The target is a bacterial pyridoxamine 5'-phosphate oxidase N-terminal domain-containing protein.

Target sequence: MCLIYRFNVPNRFQNIQFRQEIFGWRYMELAEAMSLLTENHTAVAITVNKAGNPQSTVVTTGMVDGKLCWISRGRTIKVKNIERTGRATVTVLNLVTRRYVTVEGTAIISHWPEETDEIDDHVKLLKEVYIAMDRSPSQSDFEFSETMKEEKRTVISITPEFVYGSLTQR

Starting antibody Fv, each chain numbered sequentially: VH: EVQLVESGGGLVQPGGSLRLSCATSGYTFDNYAMHWVRQAPGKGLEWVASIYPDKGKTNYNQRFKGRFTISLDKSKRTAYLQMNSLRAEDTAVYYCASGGYNYFLYWGQGTLVTVSS VL: DIQMTQSPSSLSASVGDRVTITCRASQSVRKGIFNRLHWYQQKPGKAPKVLISYASTLESGVPSRFSGSGSGTDFTLTISSLQPEDFATYYCQHSRSTPRTFGQGTKVEIK

Predicted starting complex, target first:
Amino acid sequence: MCLIYRFNVPNRFQNIQFRQEIFGWRYMELAEAMSLLTENHTAVAITVNKAGNPQSTVVTTGMVDGKLCWISRGRTIKVKNIERTGRATVTVLNLVTRRYVTVEGTAIISHWPEETDEIDDHVKLLKEVYIAMDRSPSQSDFEFSETMKEEKRTVISITPEFVYGSLTQR
Amino acid sequence: EVQLVESGGGLVQPGGSLRLSCATSGYTFDNYAMHWVRQAPGKGLEWVASIYPDKGKTNYNQRFKGRFTISLDKSKRTAYLQMNSLRAEDTAVYYCASGGYNYFLYWGQGTLVTVSS
Amino acid sequence: DIQMTQSPSSLSASVGDRVTITCRASQSVRKGIFNRLHWYQQKPGKAPKVLISYASTLESGVPSRFSGSGSGTDFTLTISSLQPEDFATYYCQHSRSTPRTFGQGTKVEIK
Repeated sequence: MCLIYRFNVPNRFQNIQFRQEIFGWRYMELAEAMSLLTENHTAVAITVNKAGNPQSTVVTTGMVDGKLCWISRGRTIKVKNIERTGRATVTVLNLVTRRYVTVEGTAIISHWPEETDEIDDHVKLLKEVYIAMDRSPSQSDFEFSETMKEEKRTVISITPEFVYGSLTQR
Repeated sequence: EVQLVESGGGLVQPGGSLRLSCATSGYTFDNYAMHWVRQAPGKGLEWVASIYPDKGKTNYNQRFKGRFTISLDKSKRTAYLQMNSLRAEDTAVYYCASGGYNYFLYWGQGTLVTVSS
Repeated sequence: DIQMTQSPSSLSASVGDRVTITCRASQSVRKGIFNRLHWYQQKPGKAPKVLISYASTLESGVPSRFSGSGSGTDFTLTISSLQPEDFATYYCQHSRSTPRTFGQGTKVEIK
């Protein structure tokens, strides 16, 4: 198999129509998936390690400004994988209806900033993601900021490039 | 739970000096910037100065031409505003604020400074 | 320096009215994806209280009838159904650069 064949997308595209007809699986526009992505927060995040193998992790997600986001502790393995590859794939699930949407795309890591005047920007992003994950920060704004500063939490954001899954309830 | 209490306001003659204090409690002092914002009677809000935790970095509104100095005492959990060469137009309620680096999340109730002969 | 201009300077409204206040910056207050523009409420004899940070983020304990929108230079605070406790003066403030500046304020009065 030559190197050019490995970058050929036809195998993946050739199988898409078959999946859509049998299992309700299809590619879709982000707008079509927004209800599921905003109302459901249990997800599996998939990143690729140095050996080229997928690593999967259960995460809680939310949509912020058209990007699928979750919060991580600083230098976890999935953060390191994303820093190396610039990509992630995340499947958001409704566990009751078994509907799901996978978002695949470019991933950006927003680390705790070194510049003092950017800390508020980062805390604002954390609070937005927290709310989008359908979690109420029952803490005061002051206590939320203190907790985030102590833990130095990281935001991972995926720009959707491919959106697919099944919106058909089972 | 977070409390900021200003003190040190009062009547002072033009050319005089005054030091305002902002005592804080209910949070980790080193984690938050401290700010002074003033409001002349019947007027809007005006940012005066800020001091950031860790290294004590300060930012000033240049309008005060170095007459005002912000500082802090970590052991007393207190911020200060030293005001020198006071003028009648410095008459205002002076608020301290904290909780954010770039905006003013929590405020004290203010202390009145009156500069009058 | 970035000047913040609010409109109107004052308004009279009835309980239940929708109220819209605008804030225009002389230069963009956006840094990256962040609109560094904040809204405060102040009642007579009281300290200001932050309502909205970063143009649109509702602060904890602020009623959902308050909302903010806009980007860059043009921003709006909206009160969807005015309540008796909302009669106050409202200020916008930027944190894009030094010095930080406030708008001149918008006084909302009972009609």

All structures and effects on binding described here are computed rather than measured.

## Light-chain Arg36

With lysine in place of light-chain Arg36, predicted binding is tentatively unchanged. Arginine forms salt bridges with target Asp117 and Asp121 and hydrogen-bonds to the Asp117 backbone. Lysine keeps the Asp121 bridge but leaves Asp117, as does light-chain Lys31. New packing against target Asp65 and Leu125 may compensate. The starting design remains the current lead.

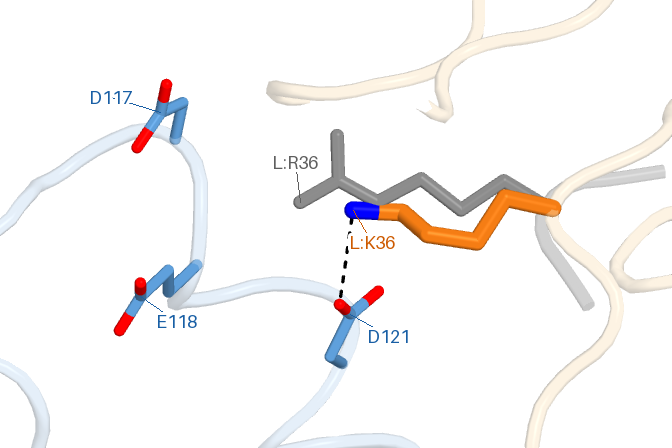
Lysine (orange) in place of light-chain Arg36 (gray), with target Asp117, Glu118 and Asp121 (blue). These views use one predicted model apiece and draw its polar contacts as dashes; the text counts only contacts that most of the models share.

## Heavy-chain Tyr32 and Tyr101

The predicted effect of valine in place of heavy-chain Tyr32 and arginine in place of heavy-chain Tyr101 is detrimental. Valine still touches target Phe142 but cannot supply tyrosine's hydrogen bonds. Arginine bonds to target Thr116, yet puts a positive charge beside target Lys149, formerly a hydrogen-bond partner. Either change could be responsible, and neither is kept.

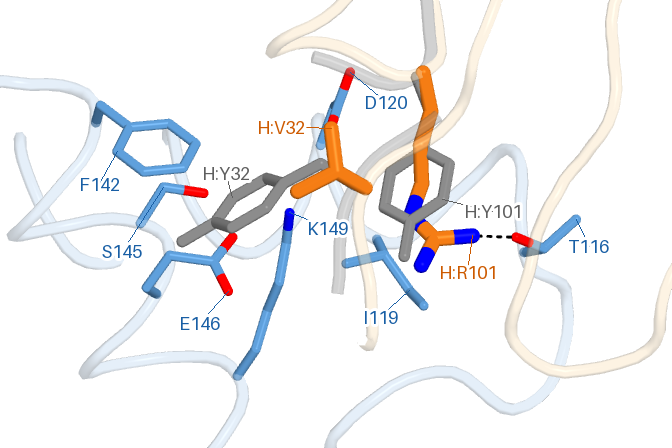
Valine and arginine in place of heavy-chain Tyr32 and Tyr101, with target Thr116, Phe142, Glu146 and Lys149.

## Heavy-chain Tyr32

Once asparagine stands in place of heavy-chain Tyr32, affinity is expected to be higher. Aromatic packing against target Phe142 and Glu146 gives way to hydrogen bonds with Glu146 and Lys149, although heavy-chain Asn31 loses its backbone bond to that lysine. An amide both donates and accepts hydrogen bonds, which probably suits these oppositely charged neighbors. This mutant becomes the current lead.

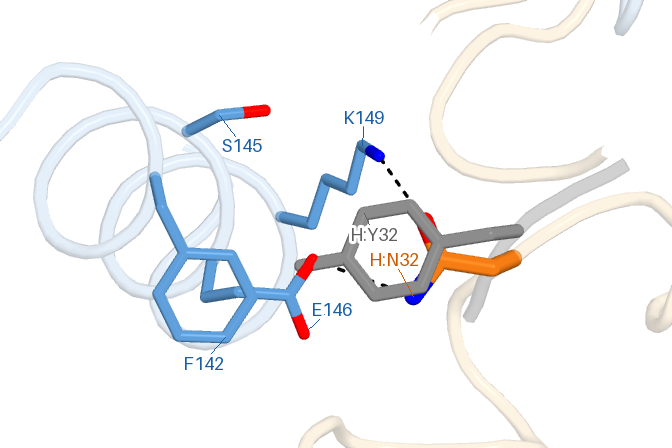
Asparagine in place of heavy-chain Tyr32, with target Phe142, Glu146 and Lys149.

## Heavy-chain Gly26 and light-chain Arg36

The mutant with leucine in place of heavy-chain Gly26 and tyrosine in place of light-chain Arg36 is far down in predicted affinity and is discarded. It cannot be placed reliably on the target, so its contacts are unknown. Tyrosine lacks the charge that paired with target Asp117 and Asp121, while leucine might strain a backbone shape suited to glycine.

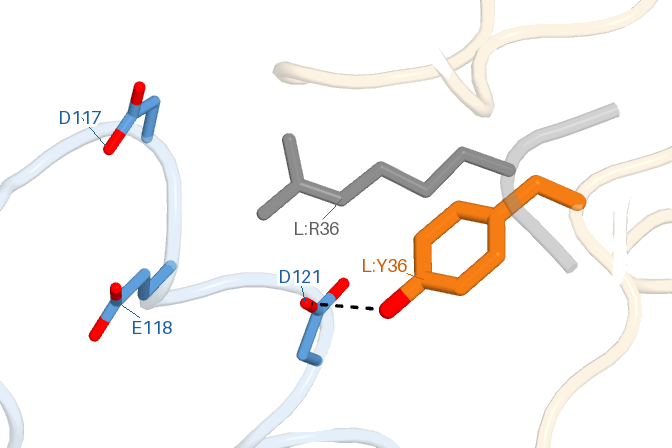
Tyrosine in place of light-chain Arg36, with target Asp117, Glu118 and Asp121.

## Light-chain Glu59

With asparagine in place of light-chain Glu59, predicted binding appears unchanged. The substitution removes a negative charge near target Asp141, but asparagine only grazes that residue. Heavy-chain Leu105 gains packing against the same aspartate while light-chain Ser60 loses it, so the changes may cancel. The current lead stands.

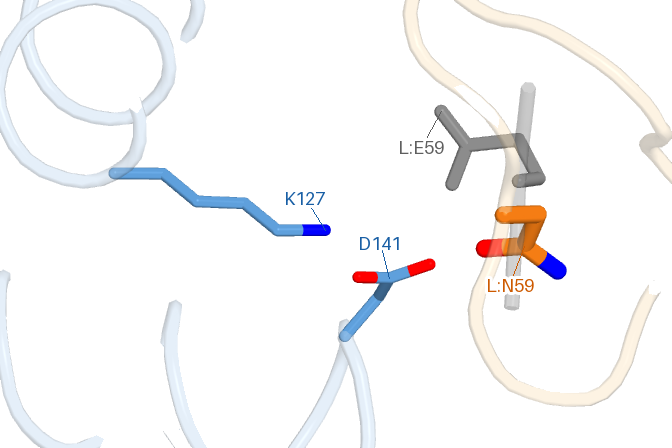
Asparagine in place of light-chain Glu59, with target Lys127 and Asp141.

## Heavy-chain Gly99 and Tyr103

The modelled effect of phenylalanine in place of heavy-chain Gly99 and methionine in place of heavy-chain Tyr103 is neutral. Glycine's backbone bond to target Lys149 and tyrosine's packing against target Asp120 give way to glancing contacts. The antibody shifts, and heavy-chain Asn31 takes over from Asn32 in bonding to target Glu146, perhaps cushioning the losses. Neither substitution is retained.

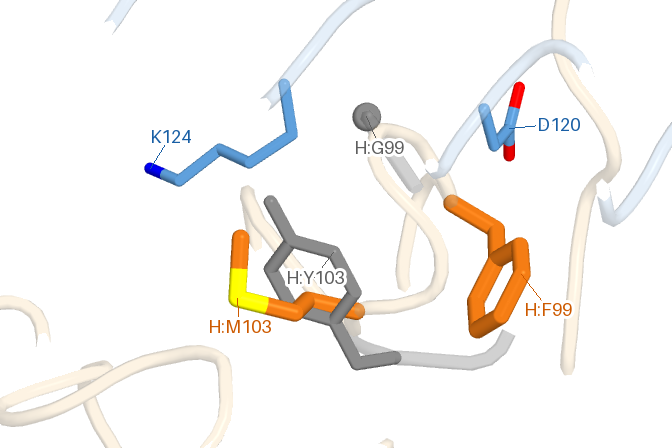
Phenylalanine and methionine in place of heavy-chain Gly99 and Tyr103, with target Asp120 and Lys124 and the old binder laid onto the new pose.

## Heavy-chain Tyr52 and Gly100

Once arginine is in place of heavy-chain Tyr52 and leucine in place of heavy-chain Gly100, affinity is expected to be lower. The local contacts do not explain this: arginine adds a hydrogen bond to target Thr116, and leucine rests against target Asp120, which glycine hardly reached. Losses elsewhere, at target Asp141, Phe142 and Glu150, may contribute. The mutant is set aside.

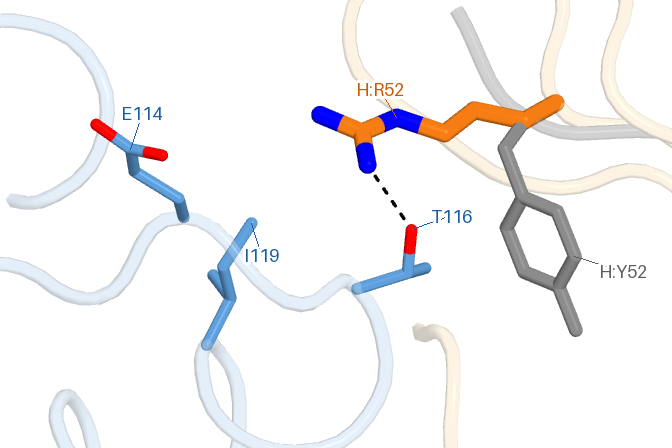
Arginine in place of heavy-chain Tyr52, with target Glu114, Thr116 and Ile119.

## Light-chain Lys31 and Arg36

Aspartate in place of light-chain Lys31, with leucine in place of light-chain Arg36, sends predicted affinity sharply down. No dependable binding geometry emerges. Both original residues form salt bridges with target Asp117, so removing their positive charges and adding a negative one plausibly disrupts recognition of this acidic helix. Both substitutions are dropped.

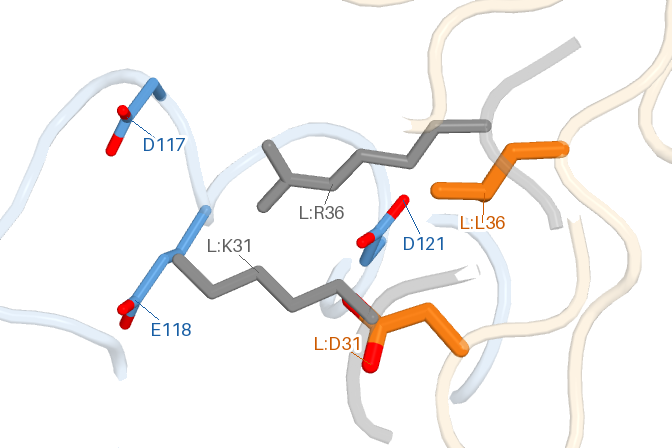
Aspartate and leucine in place of light-chain Lys31 and Arg36, with target Asp117, Glu118 and Asp121.

## Light-chain Tyr54 and Leu58

With glutamate in place of light-chain Tyr54 and aspartate in place of light-chain Leu58, predicted binding appears greatly reduced. Tyrosine lies across target Asp120, Asp121 and Lys124 and hydrogen-bonds to Asp121. Glutamate covers less and confronts that aspartate with a like charge. Repulsion may outweigh the new backbone bond from light-chain Asp58 to target Lys127, though neither substitution is tested alone. The current lead stays.

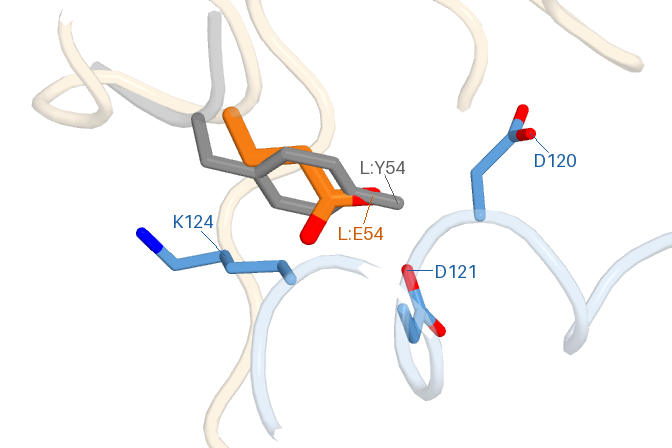
Glutamate in place of light-chain Tyr54, with target Asp120, Asp121 and Lys124.

## Heavy-chain Tyr106

The computed effect of asparagine in place of heavy-chain Tyr106 is neutral. Both side chains rest against target Phe142, suggesting that this contact does not require an aromatic partner. The current lead keeps its tyrosine.

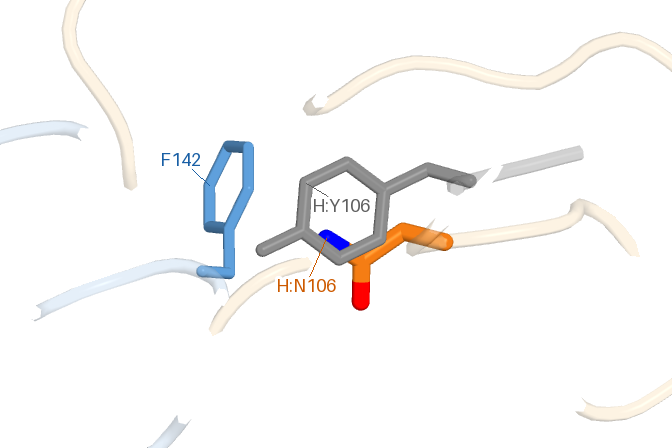
Asparagine in place of heavy-chain Tyr106, with target Phe142.

## Heavy-chain Asn31 and Leu105

Once leucine is in place of heavy-chain Asn31 and aspartate in place of heavy-chain Leu105, affinity is expected to be higher. Position 31 trades a hydrogen bond with target Glu150 for broader packing along target Glu146, Lys149 and Glu150, plus a backbone bond to the lysine. The methylene groups of these charged residues can accommodate a nonpolar neighbor. The aspartate meets target Phe142, where its predecessor had no stable contact. Either substitution may supply the gain, and both enter the current lead.

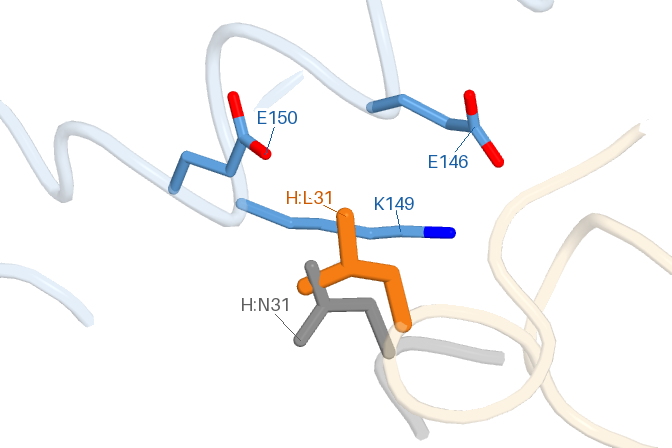
Leucine in place of heavy-chain Asn31, with target Glu146, Lys149 and Glu150.

## Heavy-chain Gly99 and Tyr106

The mutant with aspartate in place of heavy-chain Gly99 and phenylalanine in place of heavy-chain Tyr106 falls steeply in predicted affinity and is not kept. The original residues contact target Lys149 and Phe142, respectively, but the new complex is too uncertain to interpret. Since earlier mutants tolerate bulk at position 99 and asparagine at 106, a charge buried near target Asp120 is one possible cause.

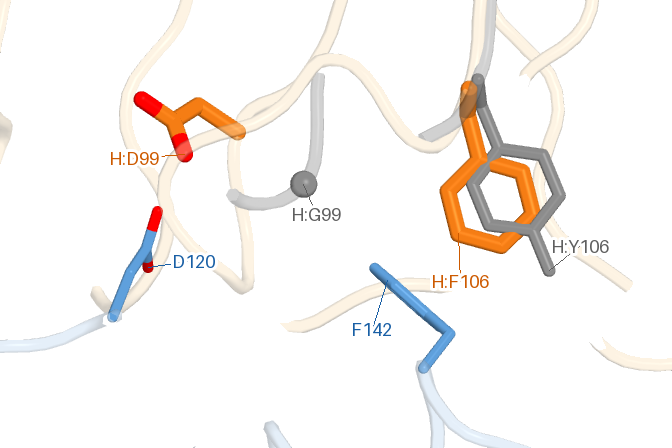
Aspartate and phenylalanine in place of heavy-chain Gly99 and Tyr106, laid onto the earlier design's pose with target Asp120 and Phe142.

## Heavy-chain Gly99 and light-chain Arg36

With leucine in place of heavy-chain Gly99 and serine in place of light-chain Arg36, predicted binding is tentatively unchanged. Serine forfeits the salt bridges to target Asp117 and Asp121. Leucine preserves the backbone bond to target Lys149 and adds packing against target Phe142, while heavy-chain Lys57 pairs with target Glu115. Gains elsewhere can apparently offset the arginine's loss, but the mutant is not adopted.

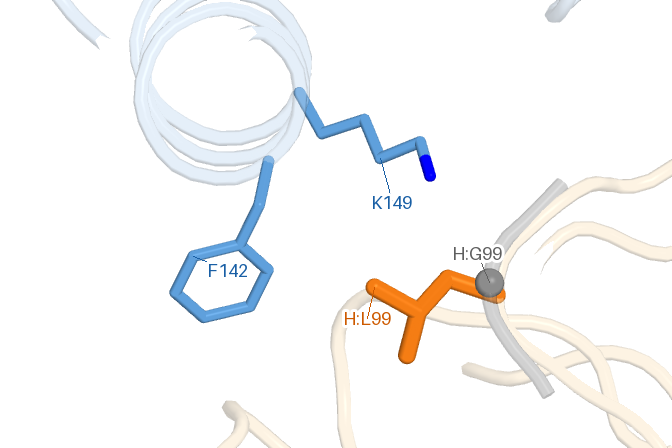
Leucine in place of heavy-chain Gly99, with target Phe142 and Lys149.

## Light-chain Tyr54 and Glu59

The predicted effect of phenylalanine in place of light-chain Tyr54 and asparagine in place of light-chain Glu59 is favorable. Phenylalanine gives up the hydrogen bonds to target Asp121 but still covers target Asp120, Asp121 and Lys124, suggesting that the ring matters more than the hydroxyl. Asparagine removes the like charge near target Asp141. Alone it is neutral in an earlier background, so the gain may come from phenylalanine or from the combination. Both join the current lead.

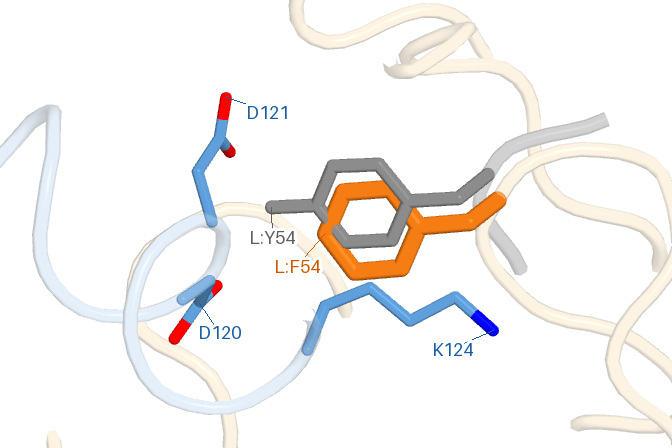
Phenylalanine in place of light-chain Tyr54, with target Asp120, Asp121 and Lys124.

## Light-chain Ser60

Once isoleucine is in place of light-chain Ser60, affinity is expected to be lower. Contact with target Ser140 survives, but the hydrogen bonds to target Asp141 disappear. Isoleucine has no hydroxyl, and its branched side chain may also hold the backbones apart. Serine is retained.

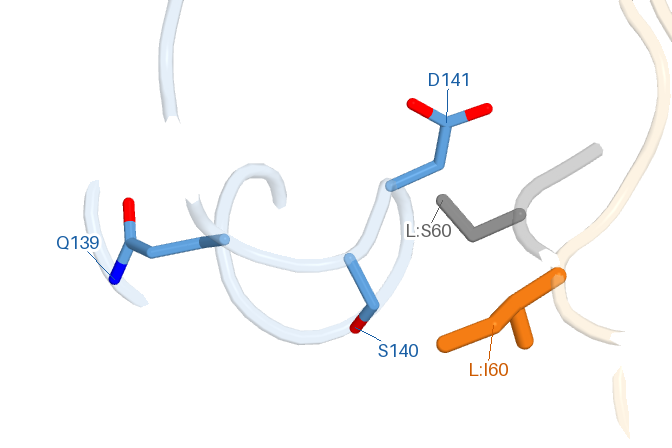
Isoleucine in place of light-chain Ser60, with target Gln139, Ser140 and Asp141.

## The resulting design

The best design carries heavy-chain Leu31, Asn32 and Asp105 with light-chain Phe54 and Asn59. It is predicted to bind far better than the starting antibody, through a confidently modelled interface.

Final sequence: VH: EVQLVESGGGLVQPGGSLRLSCATSGYTFDLNAMHWVRQAPGKGLEWVASIYPDKGKTNYNQRFKGRFTISLDKSKRTAYLQMNSLRAEDTAVYYCASGGYNYFDYWGQGTLVTVSS VL: DIQMTQSPSSLSASVGDRVTITCRASQSVRKGIFNRLHWYQQKPGKAPKVLISFASTLNSGVPSRFSGSGSGTDFTLTISSLQPEDFATYYCQHSRSTPRTFGQGTKVEIK

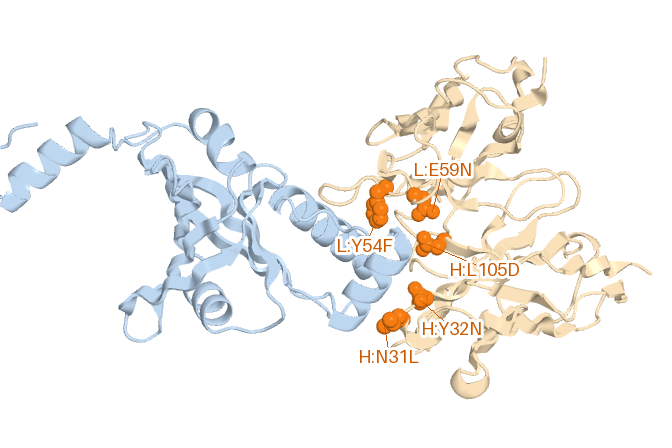
The final complex, with the target pale blue, the binder pale orange and the side chains that differ from the start as orange spheres.

## What the target asks of a binder

Along the target helix bearing Phe142, Glu146 and Lys149, the predictions favor a compact amide at heavy-chain position 32, the only gain traced to a single substitution. They also favor heavy-chain Leu31 and Asp105 as a pair, both supplying packing. Heavy-chain position 106 need not be aromatic.

At the acidic target helix bearing Asp117, Asp120 and Asp121, the favored design keeps backbone hydrogen bonds from heavy-chain Tyr101 and Asn102, aromatic rings at light-chain positions 34 and 54, and positive charges at light-chain positions 31 and 36, although those salt bridges appear replaceable by other contacts. Near target Asp141, it offers a small hydrogen-bonding residue at light-chain position 60 and, in combination with light-chain Phe54, a neutral one at 59.

The predictions argue against isoleucine at light-chain position 60. On the less direct evidence of paired substitutions, they also discourage acidic side chains facing the target's aspartate cluster, positive charge beside target Lys149, and bulky uncharged residues at light-chain position 36.